# Side-chain substitutions in a minibinder for the intersectin-2 EH domain

The target is an EH domain from mouse intersectin-2, a scaffold protein involved in endocytosis. The site is a largely helical surface bordered by loops, and the binder is a helical miniprotein of 89 residues.

Target sequence: SRLKYRQKFNSLDKGMSGYLSGFQARNALLQSNLSQTQLATIWTLADIDGDGQLKAEEFILAMHLTDMAKAGQPLPLTLPPELVPPSFRG

Starting binder: SFLDLIAKVYGISPKVKRKIRKDVEEVMNTEYGFYFLMMILEAKKKRGSVRKAVRMFRKYLKEAGASKKEIKKFSRIGERVLKKIYASQ

Here is the predicted structure of the unmutated complex.
Amino acid sequence: SRLKYRQKFNSLDKGMSGYLSGFQARNALLQSNLSQTQLATIWTLADIDGDGQLKAEEFILAMHLTDMAKAGQPLPLTLPPELVPPSFRG
Amino acid sequence: SFLDLIAKVYGISPKVKRKIRKDVEEVMNTEYGFYFLMMILEAKKKRGSVRKAVRMFRKYLKEAGASKKEIKKFSRIGERVLKKIYASQ
């Protein structure tokens, strides 16, 4: 599933910038049929840098969180350490 | 509910929940509710000023195609809600 989401990121990042704009990422998330509350929570958790853009690892995390929510799992309010991508830990 | 989410994130009392309920419901009944929640949650995460958060919200509304009147209306609602939340912190 991570390969699938990486491929989706690459297809959306046509400029090969390494980032998706907030608009591009939001549009992809809106297709999930999740509630507005769930989507806002997912975005807030995934945008680790808080810069309003998602790089590939953040987008993959966002899509993983979407899968968790679709499976009926409650979303956390803060990102647990085990879900923080290795590149952000230091 | 979305009020429960806001209350949990900010730790606001039932009294503050009641004070913001009408404003929150008004914006959440529109297509702009997603962007409103983004603004509220990001403001907590960034510990940003009300002014910075509302400026960002206006940008989101513009990107979403909101009219000039809608931007004015909903940015005022966002400002009111955040001010009441921050005053209770």

The starting binder engages the site mainly through helix 3. Its Phe34 lies against target Arg26, Leu39 and Ala40, while its Leu37, Met38 and Leu41 cover target Thr37, Ala40, Trp43 and Thr44. One end of the helix makes backbone hydrogen bonds to target Gln36, and at the other, binder Lys45 and Lys46 reach the target loop carrying Asp47 and Gly50.

All structures here are computer models, and every effect on binding is predicted from them, with nothing measured. Each candidate is built on the best design so far, the incumbent, and compared with it.

## Candidate 1: E42Q

E42Q, in binder helix 3, is predicted to be neutral. Glu42 sits near target Asp47, a like charge, and glutamine replaces that pairing with a hydrogen bond. However, the binder loses hydrogen bonds from Gly33 to target Gln36 and from Lys46 to target Gly50, along with the contact between its Leu37 and target Thr37. These losses may cancel the local gain, and the starting design remains the incumbent.

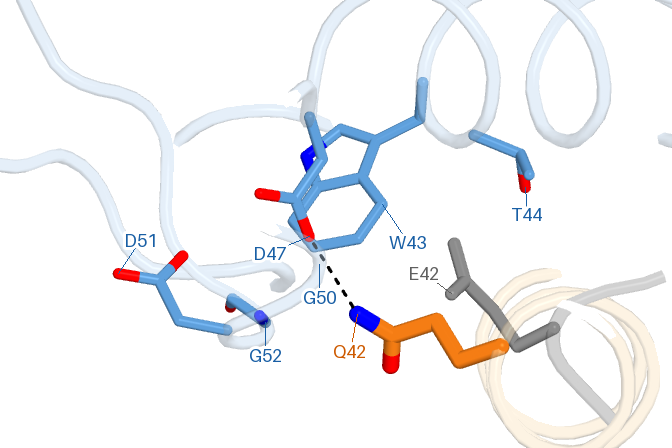
E42Q, with the old side chain in gray, the new one in orange, and target residues including Trp43, Asp47 and Gly50 in blue. Here and below, any dashes link polar atoms that lie close in one sampled model; the description keeps to bonds found in a majority of the models.

## Candidate 2: L41F

With L41F in helix 3, predicted affinity is about the same. Leucine rests on target Ala40 and Thr44. Phenylalanine keeps the position hydrophobic, which may be why it is tolerated, but the variant cannot be placed reliably enough to say what the ring touches. Leucine stays.

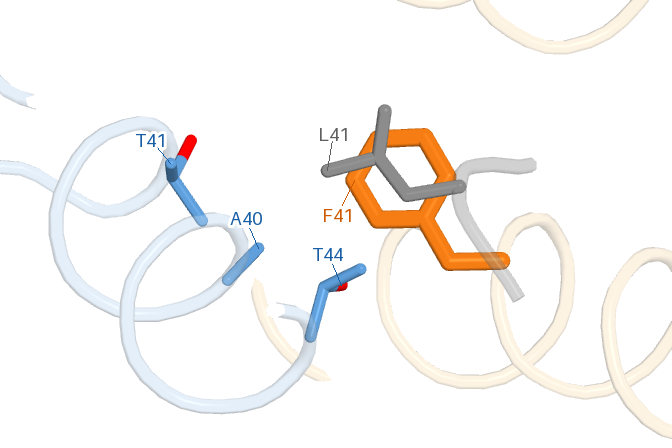
L41F beside target Ala40, Thr41 and Thr44.

## Candidate 3: K45N

The modelled interaction gets weaker with K45N, further along helix 3. Lysine hydrogen-bonds to the backbone of target Thr44 and Asp47, a job suited to an amine on a long, flexible chain. Asparagine can also donate hydrogen bonds but is probably too short to span the gap. Its own contacts are uncertain, and the substitution is dropped.

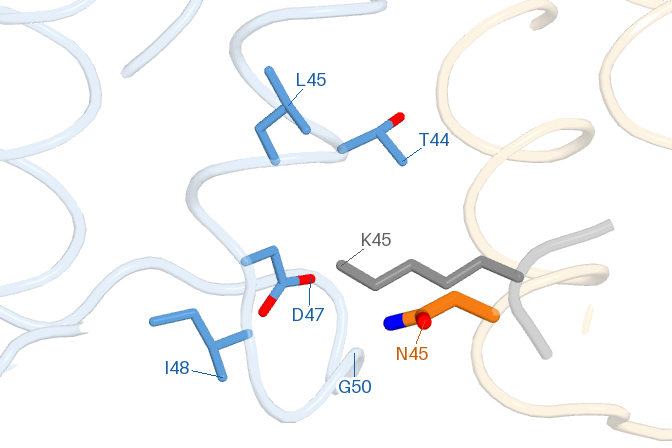
K45N with target Thr44, Asp47 and Gly50 among the residues shown.

## Candidate 4: K45Y

K45Y, at the same position, is predicted to be deleterious. It removes the amine that bonds to the backbone of target Thr44 and Asp47, and no dependable arrangement emerges for tyrosine. Since both a small amide and a large aromatic fall short, the site seems to prefer lysine's combination of reach, flexibility and positive charge. Lysine is retained.

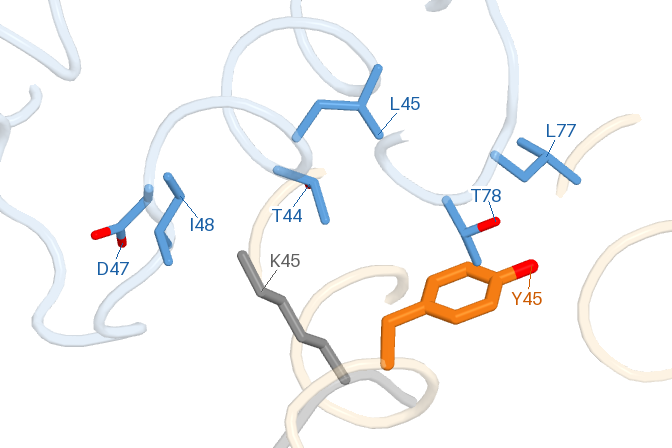
K45Y near target Thr44, Asp47, Ile48 and Leu77.

## Candidate 5: V50I

V50I, in helix 4, leaves predicted affinity essentially unchanged. Neither valine nor the slightly larger isoleucine makes persistent contact with the target. The backbone hydrogen bond from binder Gly33 to target Gln36 disappears at no evident cost, and the incumbent stands.

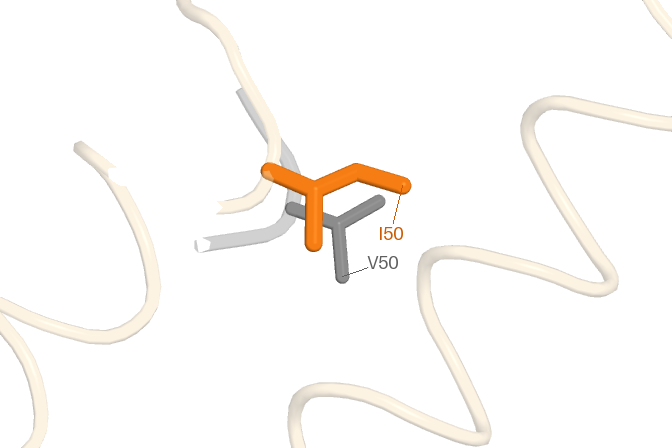
V50I, with no target residue near enough to draw.

## Candidate 6: F34N

Predicted affinity is lower with F34N, near the start of helix 3. Phenylalanine fits against target Arg26, Leu39 and Ala40 and makes a backbone hydrogen bond to target Gln36. The variant's binding geometry is unresolved, but a small polar amide is unlikely to replace the broad nonpolar face of the ring. The binder keeps Phe34.

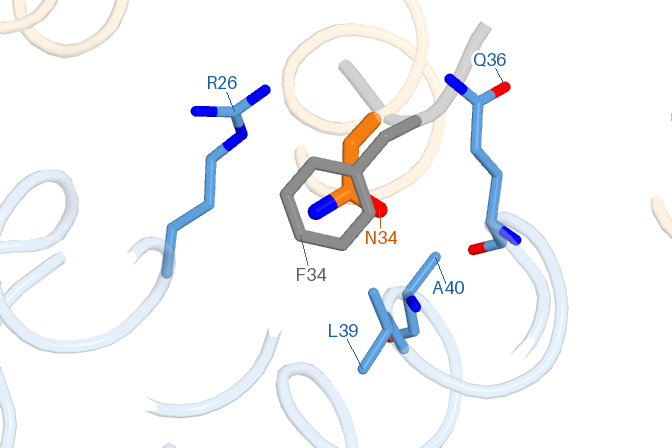
F34N among target Arg26, Gln36, Leu39 and Ala40.

## Candidate 7: E42F

E42F makes no appreciable difference to the strength of the modelled interaction. It removes the negative charge near target Asp47 and sets a ring against target Gly50. Binder Tyr35 gains contact with target Phe23, and binder Tyr60 with target Gly22 and Gly52, but the contacts lost with E42Q are lost again. Neither uncharged replacement helps overall, suggesting that the repulsion is not a major limitation in this design. Glutamate remains.

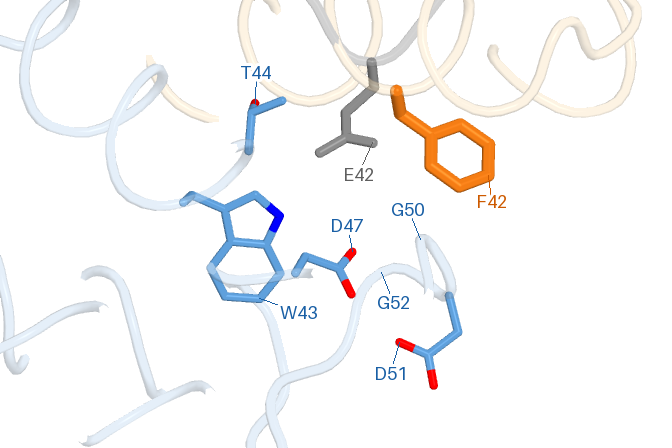
E42F facing target Trp43, Asp47, Gly50 and their neighbours.

## Candidate 8: M38R

M38R, in the middle of helix 3, weakens the modelled interaction. Methionine lies against target Trp43, where its flexible, sulfur-containing chain suits the indole ring. Arginine probably brings too much charge and bulk into this nonpolar contact, although there is no trustworthy model of the complex to confirm it. The incumbent is unchanged.

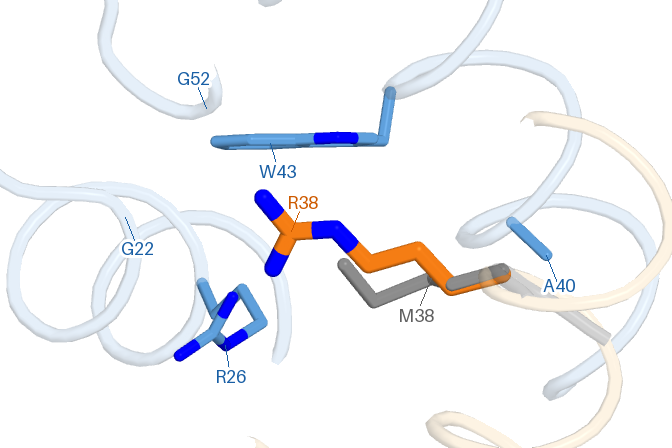
M38R, with the variant superimposed on the earlier design's pose, near target Gly22, Ala40 and Trp43.

## Candidate 9: Y60N

With Y60N in helix 4, predicted affinity is much higher. Tyrosine has no consistent target contact in the incumbent, and asparagine only grazes target Gly22 and Phe23. The clearer changes are elsewhere: binder Phe34 now reaches target Trp43, binder Glu42 hydrogen-bonds to that same tryptophan, and binder Tyr35 meets target Phe23. Binder Lys46 loses its hydrogen bond to target Gly50.

A plausible reading is that removing a bulky ring beside the interface lets helix 3 settle more closely. This candidate becomes the incumbent.

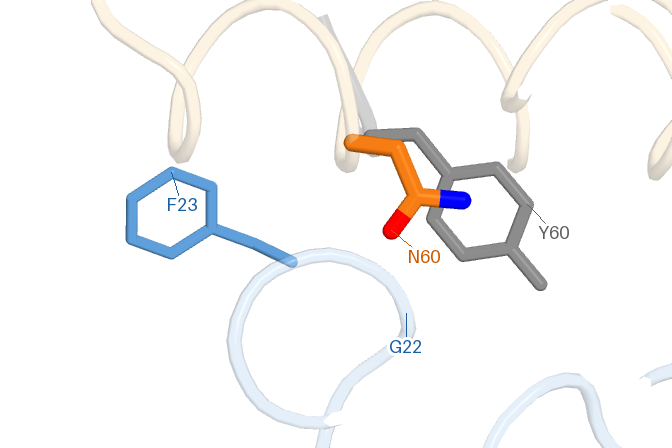
Y60N beside target Gly22 and Phe23, with the old binder superimposed on the new pose.

## Candidate 10: T30Y

T30Y, in the binder loop before helix 3, is predicted to be strongly deleterious. Threonine makes only glancing contact with target Gln36, too little to explain so large a loss, and the variant has no well-defined placement. A large ring may crowd the approach to the target or disturb the loop. Threonine is kept.

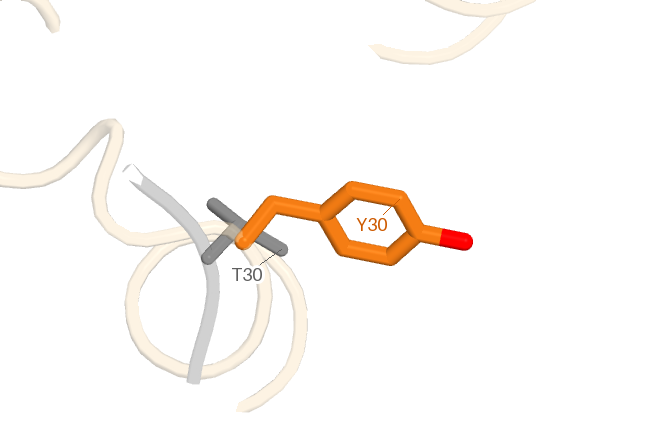
T30Y, with no target residue within drawing distance.

## Candidate 11: F34G

The modelled interaction gets far weaker with F34G. In the incumbent, the ring contacts target Arg26, Leu39, Ala40 and Trp43. Glycine has no side chain to fill that space and also tends to destabilize helices. The resulting complex is uncertain, but together with F34N this argues that the ring is an anchor, and it stays.

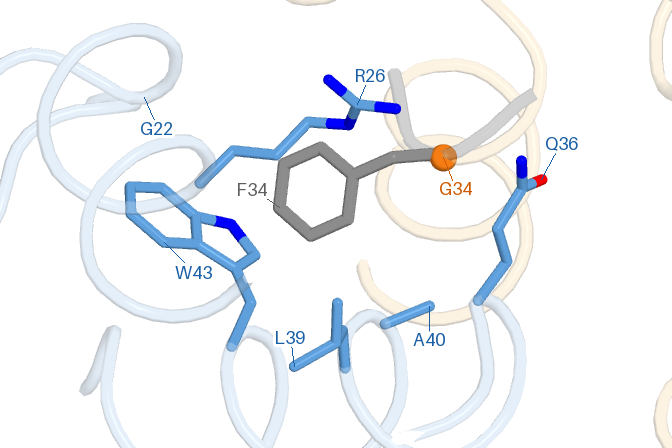
F34G surrounded by target Gly22, Arg26, Gln36, Leu39, Ala40 and Trp43.

## Candidate 12: K46R

K46R, toward the end of helix 3, is neutral in the prediction. In this incumbent, lysine hydrogen-bonds to the backbone of target Asp49 and leans on target Gly50. Arginine instead bonds to the backbone of Gly50 and leans on target Asp51, while binder Met28 loses its backbone hydrogen bond to target Gln36. One long cation appears to serve about as well as the other, so the substitution is not adopted.

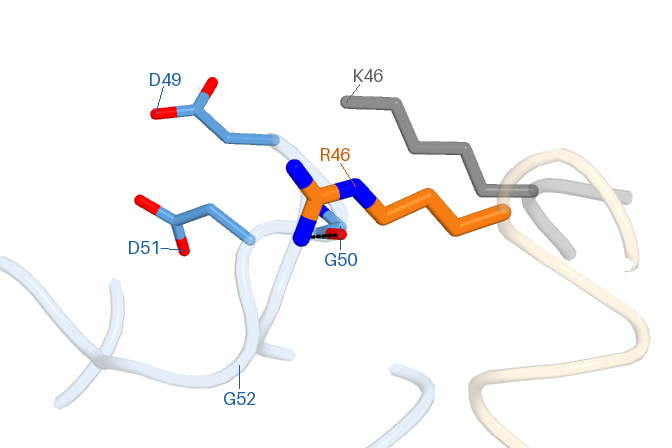
K46R alongside target Asp49, Gly50, Asp51 and Gly52.

## Candidate 13: K46F

K46F makes the modelled interaction stronger. Lysine's hydrogen bond to target Asp49 is gone, and the ring only brushes target Gly50, Asp51 and Gly52. Elsewhere, binder Phe2 meets target Thr37, and target Gly22 gains a contact with binder Tyr35 and a backbone hydrogen bond from binder Asn60. In exchange, binder Met28 and Glu31 lose backbone hydrogen bonds to target Gln36 and Arg26, and binder Phe34 leaves target Trp43.

The ring's own contacts do not explain the gain, which may come from a small adjustment across the interface. K46F joins Y60N in the incumbent.

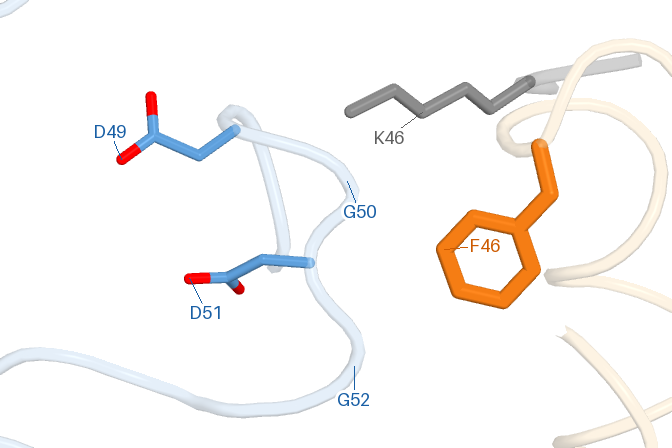
K46F next to the target segment from Asp49 to Gly52.

## Candidate 14: G33L

Predicted affinity is far lower with G33L, at the start of helix 3. Glycine sits just within reach of target Gln36, where having no side chain probably allows the helix to approach closely. Leucine would be expected to obstruct that approach, though the variant is too poorly defined to show a specific clash. Glycine is retained.

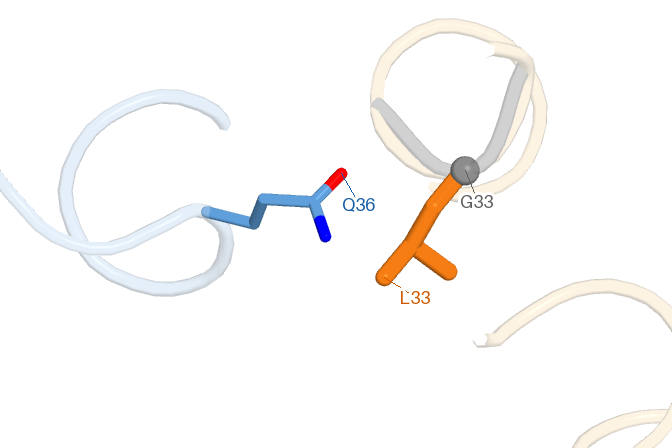
G33L near target Gln36, with the variant overlaid on the earlier design's pose.

## Candidate 15: L37A

L37A, one turn along helix 3, is predicted to be beneficial. Leucine covers target Thr37 and Ala40, whereas alanine only skims Ala40. Packing is also lost between binder Leu5 and target Thr37, and between binder Met28 and target Gln36. In return, backbone hydrogen bonds form from binder Met28 and Thr30 to target Gln36, and from binder Glu31 to target Arg26.

The small, helix-favoring side chain seems to let the preceding binder loop draw closer. L37A is carried forward with K46F and Y60N.

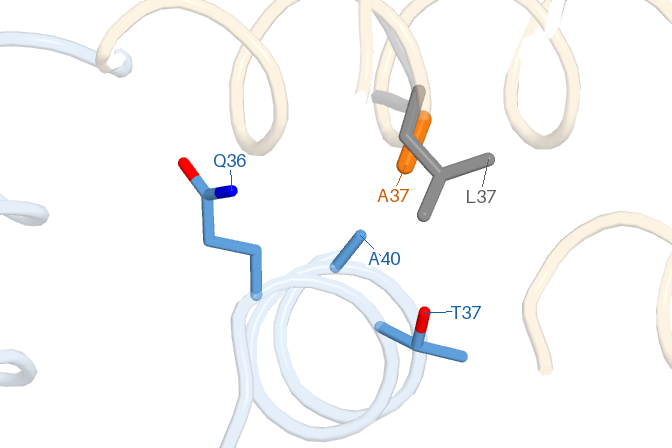
L37A opposite target Gln36, Thr37 and Ala40.

## Candidate 16: A64V

A64V, in helix 4, lowers predicted affinity. Alanine rests against target Phe23, but valine holds no regular contact despite being larger. Binder Phe34 and Met38 part from target Gly22, and binder Glu42 from target Trp43, although binder Leu5 regains target Thr37. The branched side chain may push this edge of the binder away, and alanine stays.

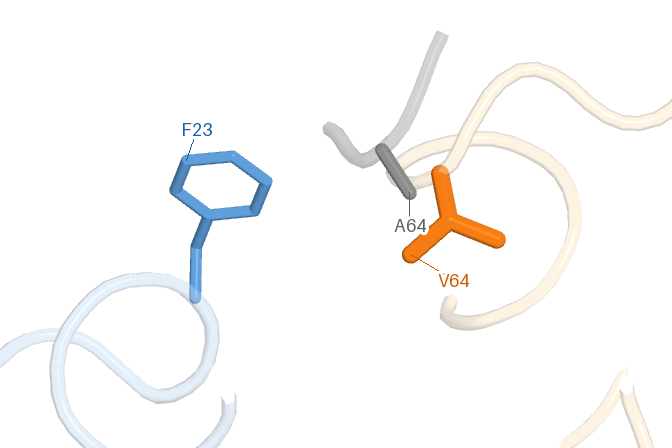
A64V and target Phe23.

## Candidate 17: L41E

With L41E in helix 3, the modelled interaction gets much weaker. Leucine's contacts with target Ala40 and Thr44 give way to a shifted pose, in which glutamate hydrogen-bonds to target Trp43 and lies against target Gly50 and the like-charged Asp47. Binder helix 1 moves onto target Ala40, Thr41 and Thr44, while binder Met28 and Thr30 lose their bonds to target Gln36.

Since phenylalanine is tolerated here in the starting design, the likely problem is a negative charge on a nonpolar patch beside an acidic loop. The incumbent holds.

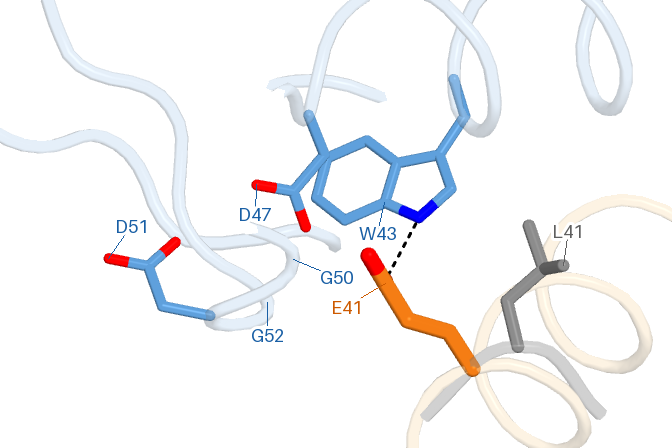
L41E near target Trp43, Asp47 and Gly50, with the old binder overlaid on the new pose.

## Candidate 18: A37V

A37V is predicted to be highly deleterious. Where alanine hardly reaches target Ala40, valine presses on both Ala40 and Thr37. Binder Leu41 also gains target Thr41, and binder Phe46 gains target Ile48 and Asp49. However, binder Phe34 loses its packing against target Gly22, Gln36 and Trp43.

Alanine outperforms both leucine and valine, so extra bulk here probably props the helix away from its preferred seat. Valine's branching close to the backbone may add to the difficulty. Alanine is kept.

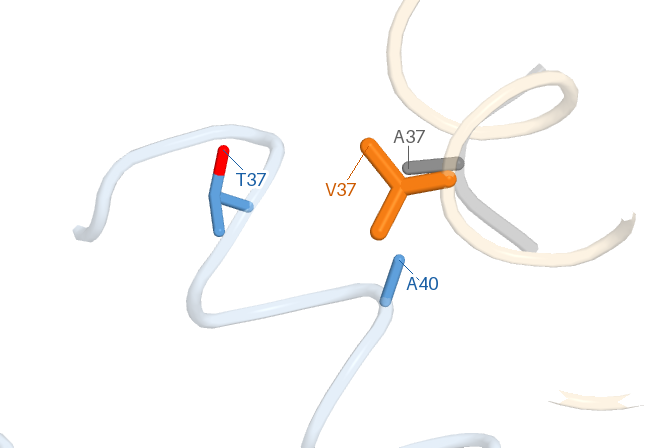
A37V against target Thr37 and Ala40.

## Candidate 19: R55K

Predicted affinity stays about level with R55K, in helix 4. Neither side chain engages the target consistently, and the positive charge is preserved, so the interface probably sees little difference. The incumbent keeps arginine.

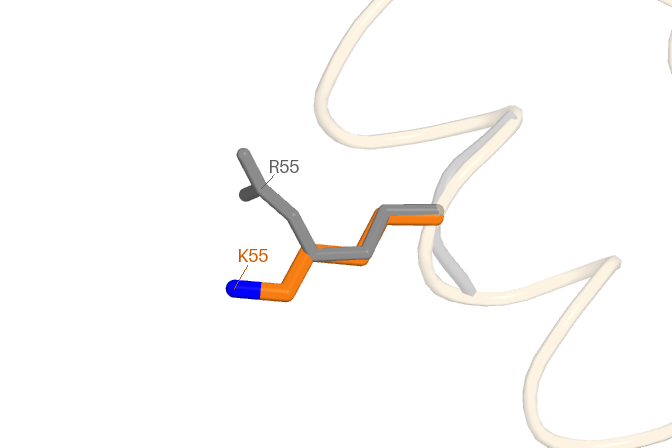
R55K, with no target residue close enough to show.

## The best design and what the target favors

The best design in the series is L37A/K46F/Y60N. Its predicted affinity is much higher than that of the starting binder, and its interface is modelled with confidence.

Final binder: SFLDLIAKVYGISPKVKRKIRKDVEEVMNTEYGFYFAMMILEAKKFRGSVRKAVRMFRKNLKEAGASKKEIKKFSRIGERVLKKIYASQ

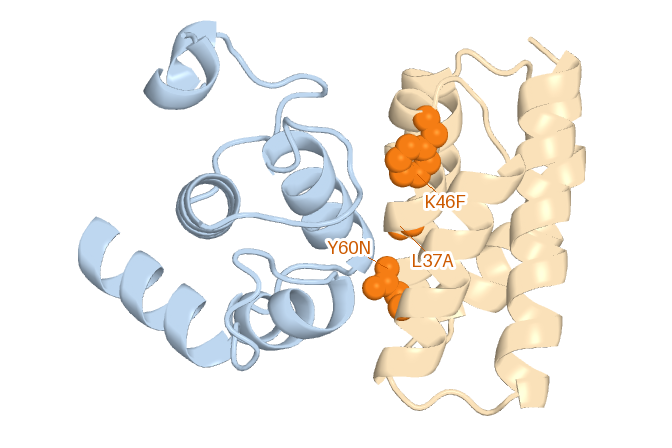
The final complex, with the target in pale blue, the binder in pale orange, and side chains that differ from the start as orange spheres.

The predictions favor a hydrophobic face on binder helix 3. Phe34 is its apparent anchor, lying among target Gly22, Arg26, Gln36, Leu39, Ala40 and Trp43. Binder Met38 supplies a flexible nonpolar chain against target Trp43, and binder Leu41 covers target Ala40 and Thr44. Hydrogen bonds secure both ends of this face: binder Lys45 reaches the backbone of target Thr44 and Asp47, while the binder backbone between Met28 and Phe34 engages target Gln36 and Arg26.

Around that core, the models prefer compact binder residues: glycine at 33, alanine at 37 and 64, and asparagine at 60, which bonds to the backbone of target Gly22. Phenylalanine is favored over lysine at binder position 46, apparently for indirect reasons. Binder position 42 tolerates glutamate, glutamine or phenylalanine in the starting design, and conservative substitutions at 50 and 55 make little difference.

On the binder, the predictions argue against charge at 38 or 41, loss of the ring at 34, replacement of Lys45, and added bulk at 30, 33, 37 or 64. They favor a side chain that lets the anchor and the backbone hydrogen bonds settle into place, even when that side chain touches less of the target itself.